Side-chain choices in a minibinder against a Eubacteriales recombinase

The starting design is a 66-residue minibinder that lays two helices against a largely helical patch of a recombinase from Eubacteriales. All structures and binding effects described here are predicted by computation, and none has been measured.

Target sequence, possibly a single domain of the protein: MKKQKSILQNQSKKQCYLCMVLYGDYSYKYVEDHHIFFGTSNRKNSEKHGFKVNLCLGHHRESNEAVHNNRETDLLLKKMCQEEYEKTHTRQEFVQIIGKSYLGGEFVRT

Starting binder: DLKRMRRNLKKNIKALKIRKARSLKQWRKDQKGASPEDLAISRKTYLADKHNLKSAKKALRVLKRM

The two are predicted to dock like this:
Amino acid sequence: MKKQKSILQNQSKKQCYLCMVLYGDYSYKYVEDHHIFFGTSNRKNSEKHGFKVNLCLGHHRESNEAVHNNRETDLLLKKMCQEEYEKTHTRQEFVQIIGKSYLGGEFVRT
Amino acid sequence: DLKRMRRNLKKNIKALKIRKARSLKQWRKDQKGASPEDLAISRKTYLADKHNLKSAKKALRVLKRM
């Protein structure tokens, strides 16, 4: 199965996306591939559309700021990912893929 | 903690503005007489600083609306 490229970062570099964006830390370190949208269907859709980033253990699962332990961290990634996708796609296209919108505060439209 | 995230992100943006200004100056200098190898390095450095600043600013905008 062919791995899709991330729309947010060059994942061939072992850098943590949140370390880079939030703290200006561009060092190479151990990272794990994080699929931004959860669920059986949405994990597959995240891979298919490149909604994924490299995260260090602290931002992925091992600290209070990690996406799996912190709703604010998780929502930040989801909102940034949707904004990036919508540079070249509509909100309706995003909602068709993921099932909801994380931007605008509005409910999903058909 | 959203306040801590915003504070750290503002510090990163301030540093990136300075870094971008320095890498732009170096790239412009290199356009006038550096080797092709040095010019490619300074161009890539500037473009990376520009991209990183844009990403940090986007993150701050998102955090302020959360």
């Amino acid at each position: 199965m062919k791995k899709q490229k991330s729309i947010l970062q060059n994942q061939s570099k072992k850098q943590c996306y949140l370390c880079m964006v939030l703290y200006g830390d561009y060092s190479y370190k151990y990272v794990e591939d994080h699929h931004i949208f959860f669920g059986t269907s949405n994990r597959k859709n995240s891979e298919k559309h490149g909604f994924k980033v490299n995260l260090c253990l602290g931002h992925h699962r091992e600290s209070n700021e990690a996406v799996h332990n912190n709703r604010e961290t998780d929502l930040l990634l989801k909102k940034m990912c949707q904004e990036e996708y919508e540079k070249t796609h509509t909100r309706q296209e995003f909602v068709q893929i993921i099932g909801k919108s994380y931007l605008g505060g509005e409910f999903v439209r058909t | 903690d959203l306040k801590r995230m915003r504070r750290n992100l503002k510090k990163n943006i301030k540093a990136l503005k300075i870094r971008k200004a320095r890498s732009l100056k170096q790239w412009r200098k290199d356009q006038k007489g550096a080797s092709p190898e040095d010019l490619a390095i300074s161009r890539k450095t500037y473009l990376a600083d520009k991209h990183n600043l844009k990403s940090a600013k986007k993150a701050l905008r998102v955090l302020k609306r959360m």

On binder helix 1, Asn8 and Leu9 rest against target Tyr23 and Leu22, while Asn12 hydrogen-bonds to the backbone of target Met20 and Val21. On helix 2, Lys58, Ala59, Val62 and Leu63 cover the surface around target Leu76 and Met80, with the binder's terminal Met66 alongside. Binder Lys58 and Arg61 form salt bridges with target Glu84 and Glu83, respectively. Each trial mutates the best design so far, called the parent, and is compared with it.

1. R19N and V62A together lower predicted affinity. Binder Val62 on helix 2 sits against target Leu76 and Lys79, which the shorter alanine only grazes. On helix 1, Asn19 gives up the light contact that arginine makes with target Tyr26. Lost hydrophobic packing at position 62 is the likelier cause, though the two mutations are not separated.

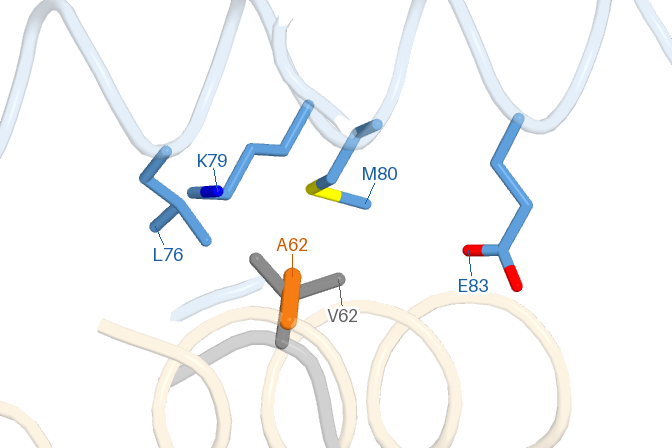
V62A beside target Leu76, Lys79, Met80 and Glu83, with the old side chain in gray, the new one in orange and target residues in blue. In every panel, a dashed line is a polar contact in that particular model; a bond that most other predictions lack is treated as absent in the text.

2. With M5Y and A56T, predicted affinity falls. Binder Met5 on helix 1 lies against target Thr73, whereas tyrosine contacts target Leu22 and hydrogen-bonds to Glu65. Binder position 56 only brushes target Val21 before and after. Elsewhere, binder Asn12 gains a hydrogen bond, but Leu2 loses its backbone bond to target Glu72. The new interactions may not repay those displaced.

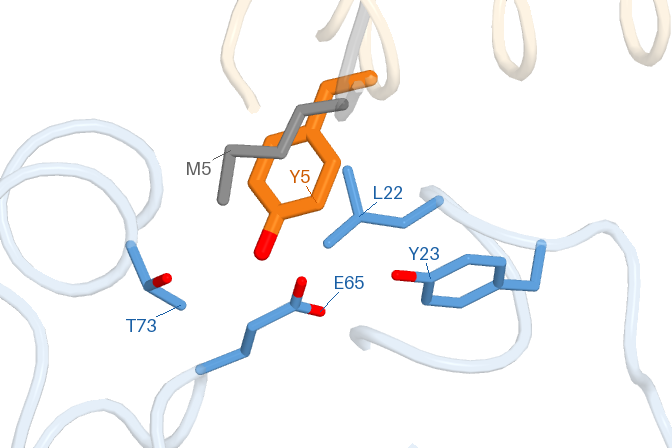
M5Y with target Leu22, Tyr23, Glu65 and Thr73.

3. K44E and K58L raise predicted affinity, and both are carried forward. Binder position 44 has no lasting target contact. Binder Leu58 keeps the packing against target Met80 and Glu83, while giving up lysine's hydrogen bond, its salt bridge to Glu84 and its closeness to the target's positive Lys87. A nonpolar side chain plausibly suits the methionine surface and avoids repulsion. Binder His51 also gains a hydrogen bond to the backbone of target Leu8.

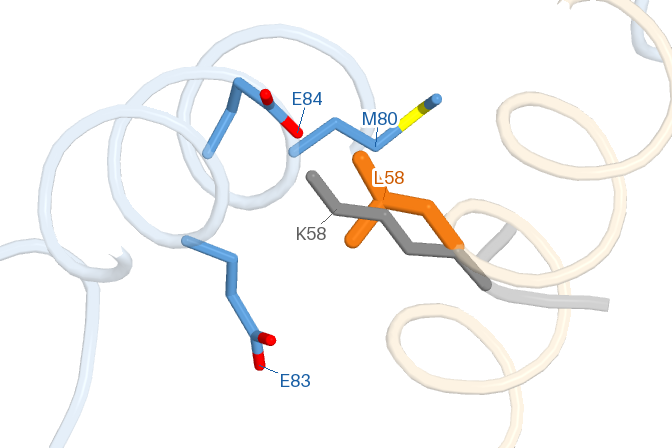
K58L with target Met80, Glu83 and Glu84.

4. When L58K is paired with R61N, predicted affinity drops. Binder Lys58 regains the salt bridge to target Glu84, but again approaches Lys87 and lacks leucine's packing against Met80 and Glu83. Binder Asn61, short and neutral, loses the bridge to target Glu83. The result fits a preference for leucine at 58, although either mutation could contribute.

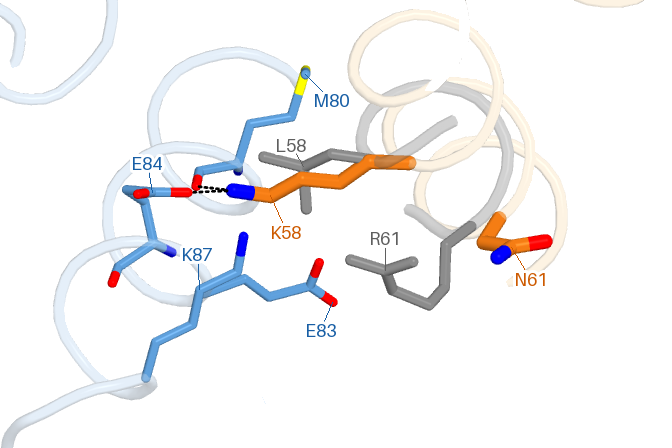
L58K and R61N with target Met80, Glu83, Glu84 and Lys87.

5. R65M and M66S, at the binder's C-terminus, bring a fall in predicted affinity. Binder Met66 spans target Glu72, Leu75, Leu76 and Lys79, while the small, polar serine just reaches Lys79. Methionine at binder position 65 cannot keep arginine's salt bridge to target Glu83. A hydrophobic contact and a charge pair thus go together, and both may matter.

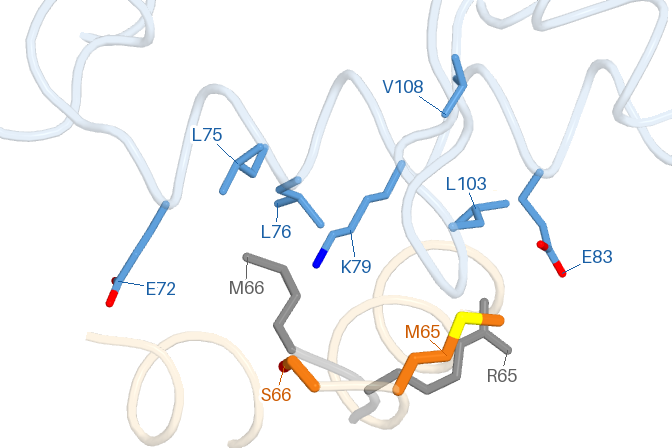
R65M and M66S with target residues including Glu72, Leu75, Leu76, Lys79 and Glu83.

6. L2V and M5V leave predicted affinity essentially unchanged, so the parent stays. Binder Val2 makes less contact with target Glu72 than leucine does. Binder Val5 settles against target Leu22, replacing what in this parent is only a faint touch on Thr73. The changes may offset each other, or each may matter little.

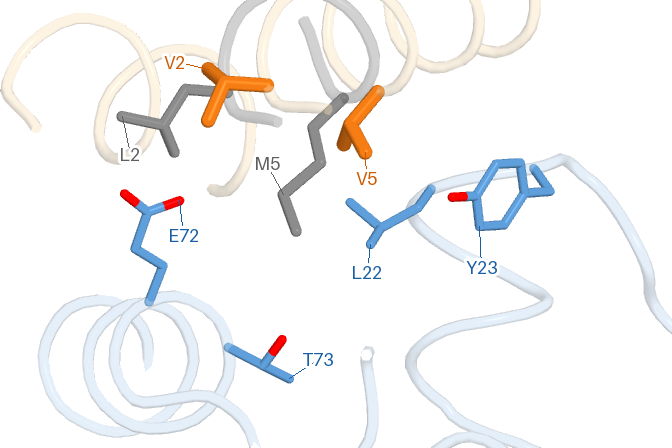
L2V and M5V with target Leu22, Tyr23, Glu72 and Thr73.

7. After N12M and R61E, predicted affinity is lower. Binder Met12 lies along target Leu22, Tyr23 and Gly24, but lacks the amide that lets asparagine bond to the backbone of Met20 and Val21. Binder Glu61 loses the salt bridge to target Glu83, whose charge it now shares. Added packing apparently fails to replace these polar interactions.

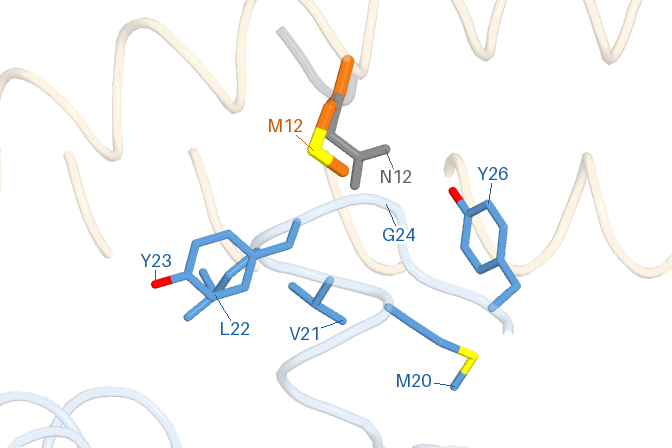
N12M with target Met20 through Gly24 and Tyr26.

8. With D1S and I41K, predicted affinity rises, and this variant becomes the parent. The binder's first residue only skims target Glu72 in either form, and position 41 on helix 2 has no stable target contact. Removing a negative charge near a glutamate could help, but the contacts do not explain the gain.

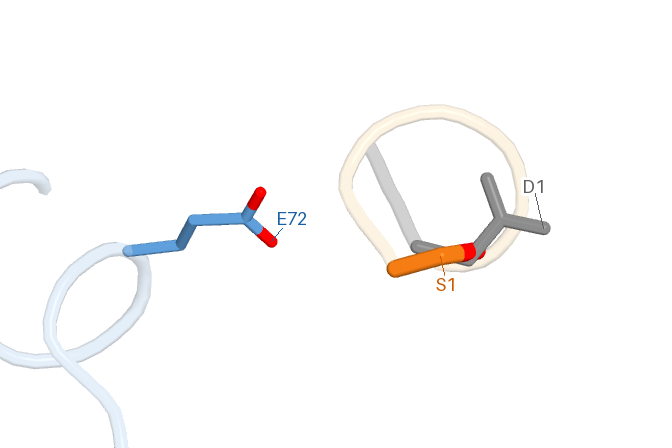
D1S with target Glu72.

9. M5L and A59Y make predicted affinity fall sharply. In the parent, binder Met5 touches the target only lightly, while Ala59 on helix 2 sets its methyl group directly against target Met80. The variant cannot be placed reliably on the target, so its contacts are unknown. A reasonable inference is that tyrosine needs more room than position 59 offers.

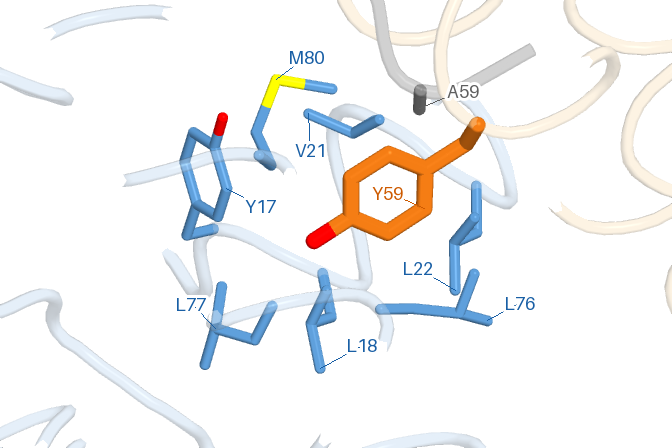
A59Y with target residues including Val21, Leu22, Leu76 and Met80.

10. S1K and M5H reduce predicted affinity. Binder Lys1 gains a salt bridge to target Glu65, and binder His5 meets target Leu22 more fully than methionine does. However, binder Asn8 loses its packing against target Tyr23, and binder Arg61 comes near the like charge of target Lys87. These indirect costs may outweigh the local gains.

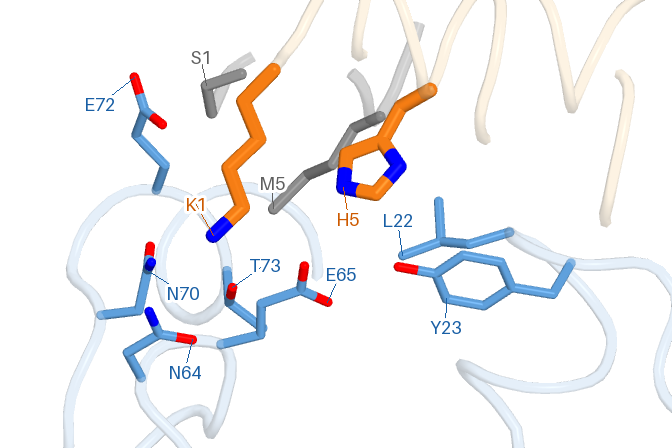
S1K and M5H with target residues including Leu22, Tyr23, Glu65 and Glu72.

11. For N12H with L16I, both on helix 1, predicted affinity declines. Binder His12 keeps the hydrogen bond to the backbone of target Met20, but exchanges the bond to Val21 for one to Gly24. Binder Leu9 also loses contact with target Val21, while position 16 still just brushes target Tyr26. Asparagine's compact amide may match this backbone better than a ring does.

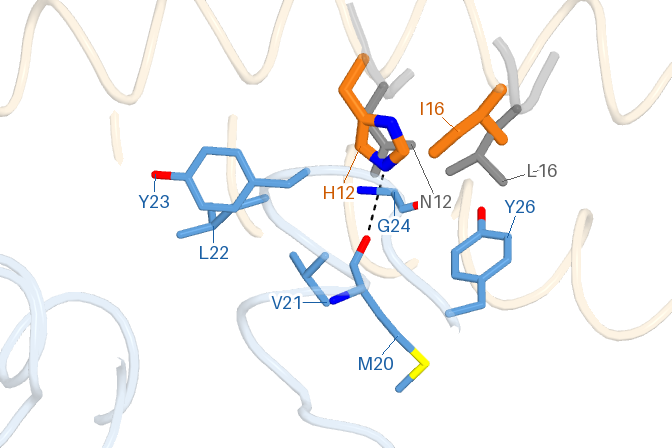
N12H and L16I with target Met20 through Gly24 and Tyr26.

12. S1Y and L58F produce a large fall in predicted affinity. Binder Tyr1 adds contacts with target Glu65 and Asn70 and a hydrogen bond to Thr73, while binder Phe58 meets the same target residues as leucine. Farther away, binder Arg19 parts from target Tyr26, and binder His51 loses its bond to target Leu8. The larger rings may shift the binder's seating, though the contacts hardly account for so steep a drop.

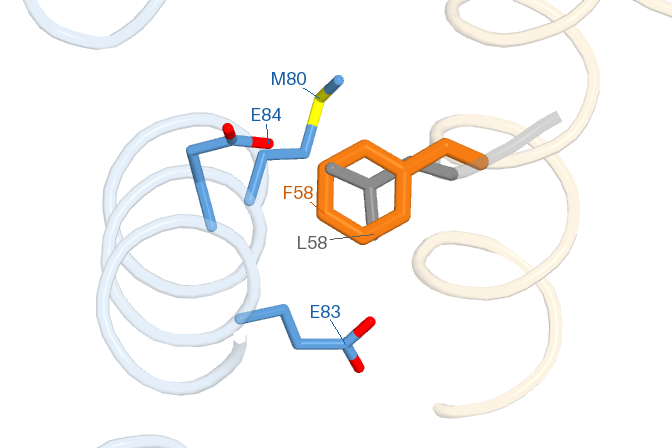
L58F with target Met80, Glu83 and Glu84.

13. L9V and R65K increase predicted affinity, and both pass into the parent. On helix 1, the smaller Val9 keeps contact with target Leu22 but releases Val21. On helix 2, Lys65 forms a salt bridge with target Glu83, whereas this parent's arginine lies against target Glu106. Either a closer fit or the charge pair could help, although arginine makes the same bridge in an earlier parent.

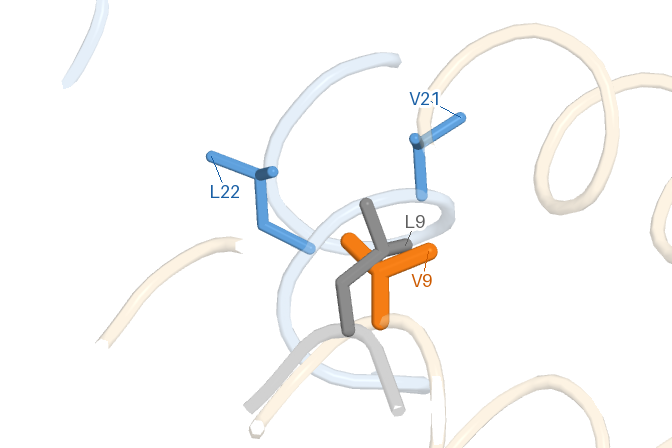
L9V with target Val21 and Leu22.

14. With N8I and A59W, predicted affinity falls steeply. The parent's Asn8 rests on target Tyr23 and its Ala59 on target Met80, but the variant yields no trustworthy bound arrangement. As in trial 9, a large aromatic residue replaces the alanine, which strengthens the case for crowding at binder position 59. Neither trial tests that change alone.

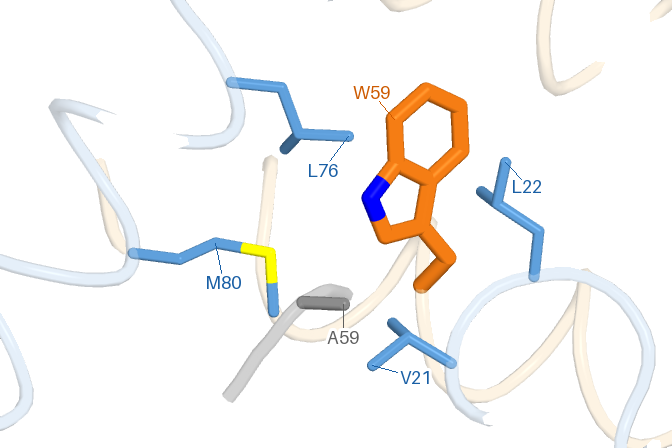
A59W with target Val21, Leu22, Leu76 and Met80.

15. V9F and L58I lower predicted affinity greatly. They alter both helices, where binder Val9 meets target Leu22 and binder Leu58 meets target Met80 and Glu83. The modelled complex is too uncertain to show new contacts. Phenylalanine may be too bulky at 9, or isoleucine, which branches closer to the backbone than leucine, may fit poorly at 58.

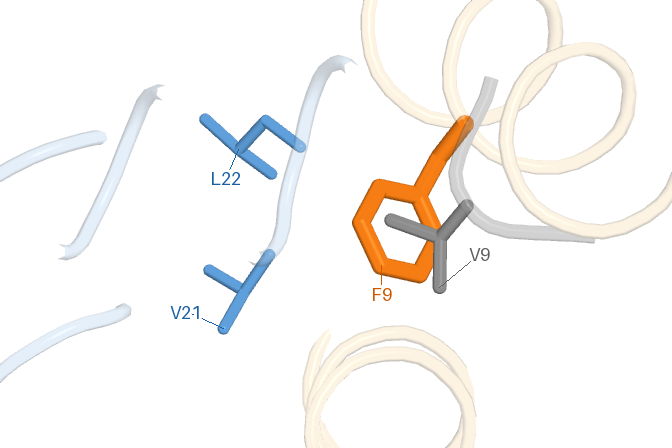
V9F with target Val21 and Leu22.

16. N12S combined with R19F gives a drop in predicted affinity. In this parent, binder Asn12 hydrogen-bonds to target Tyr26 and the backbone of Met20 and Val21, whereas the shorter serine bonds to the backbone of Gly24. Binder Phe19 loses arginine's packing against target Tyr26. Both mutations remove an interaction with that tyrosine, so they may share the cost.

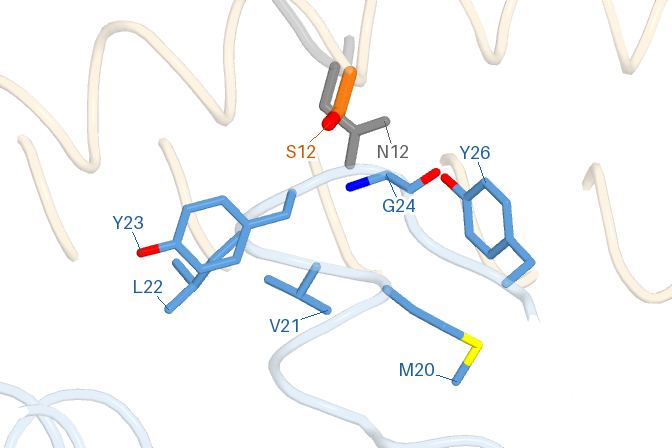
N12S with target Met20 through Gly24 and Tyr26.

17. When R19I accompanies L63W, predicted affinity falls a long way. Binder Ile19 loses contact with target Tyr26, although binder Leu16 now lies against that ring. On helix 2, Trp63 keeps leucine's contact with target Leu76 and extends to target Leu22. Its bulk may strain the fit, adding to any loss at position 19.

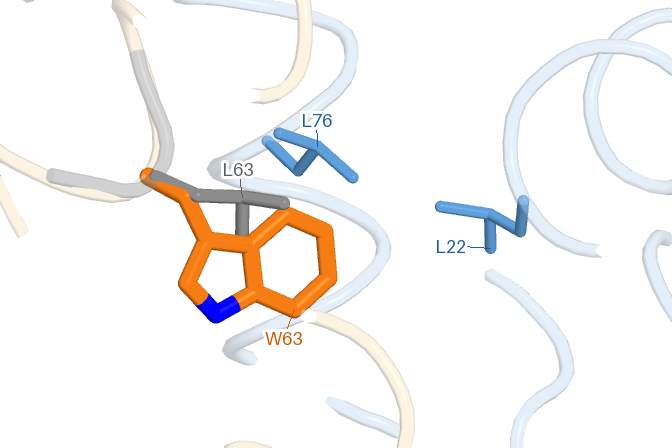
L63W with target Leu22 and Leu76.

The best design is the variant from trial 13, which carries D1S, L9V, I41K, K44E, K58L and R65K. Its predicted affinity is far above that of the starting design, and its interface is modelled with confidence.

Final binder: SLKRMRRNVKKNIKALKIRKARSLKQWRKDQKGASPEDLAKSRETYLADKHNLKSAKLALRVLKKM

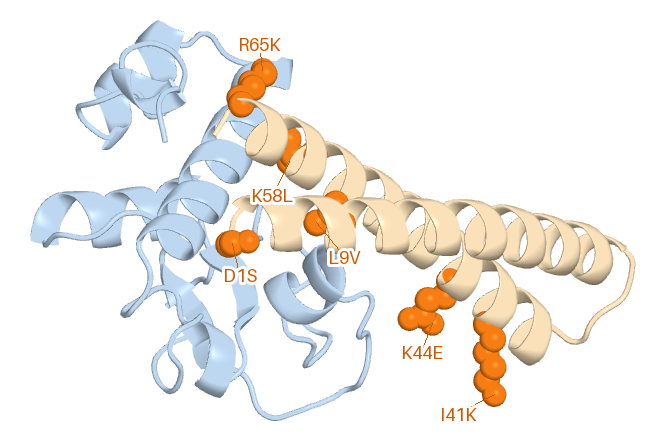
The whole final complex, with the target in pale blue, the binder in pale orange and side chains that differ from the start as orange spheres.

Against this target, the predictions favor nonpolar side chains of moderate size over target Leu76, Lys79 and Met80. Binder Leu58, Val62, Leu63 and Met66 supply them, around a small Ala59. Positive residues at binder positions 61 and 65 border this patch and pair with target Glu83.

On helix 1, the predictions favor a compact Val9 against target Leu22 and an Asn12 amide bonded to the backbone of target Met20 and Val21. Binder Asn8 covers target Tyr23, binder Arg19 and Asn52 meet target Tyr26, and binder His51 bonds to the backbone of target Leu8.

Because the mutations come in pairs, preferences at single positions remain inferences. The clearest predicted pattern is to avoid aromatic bulk at binder positions 9, 58, 59 and 63, since every large fall includes such a change. The predictions also disfavor variants that shorten binder Val62 or Met66, replace Asn12, or remove the positive charge at 61 or 65.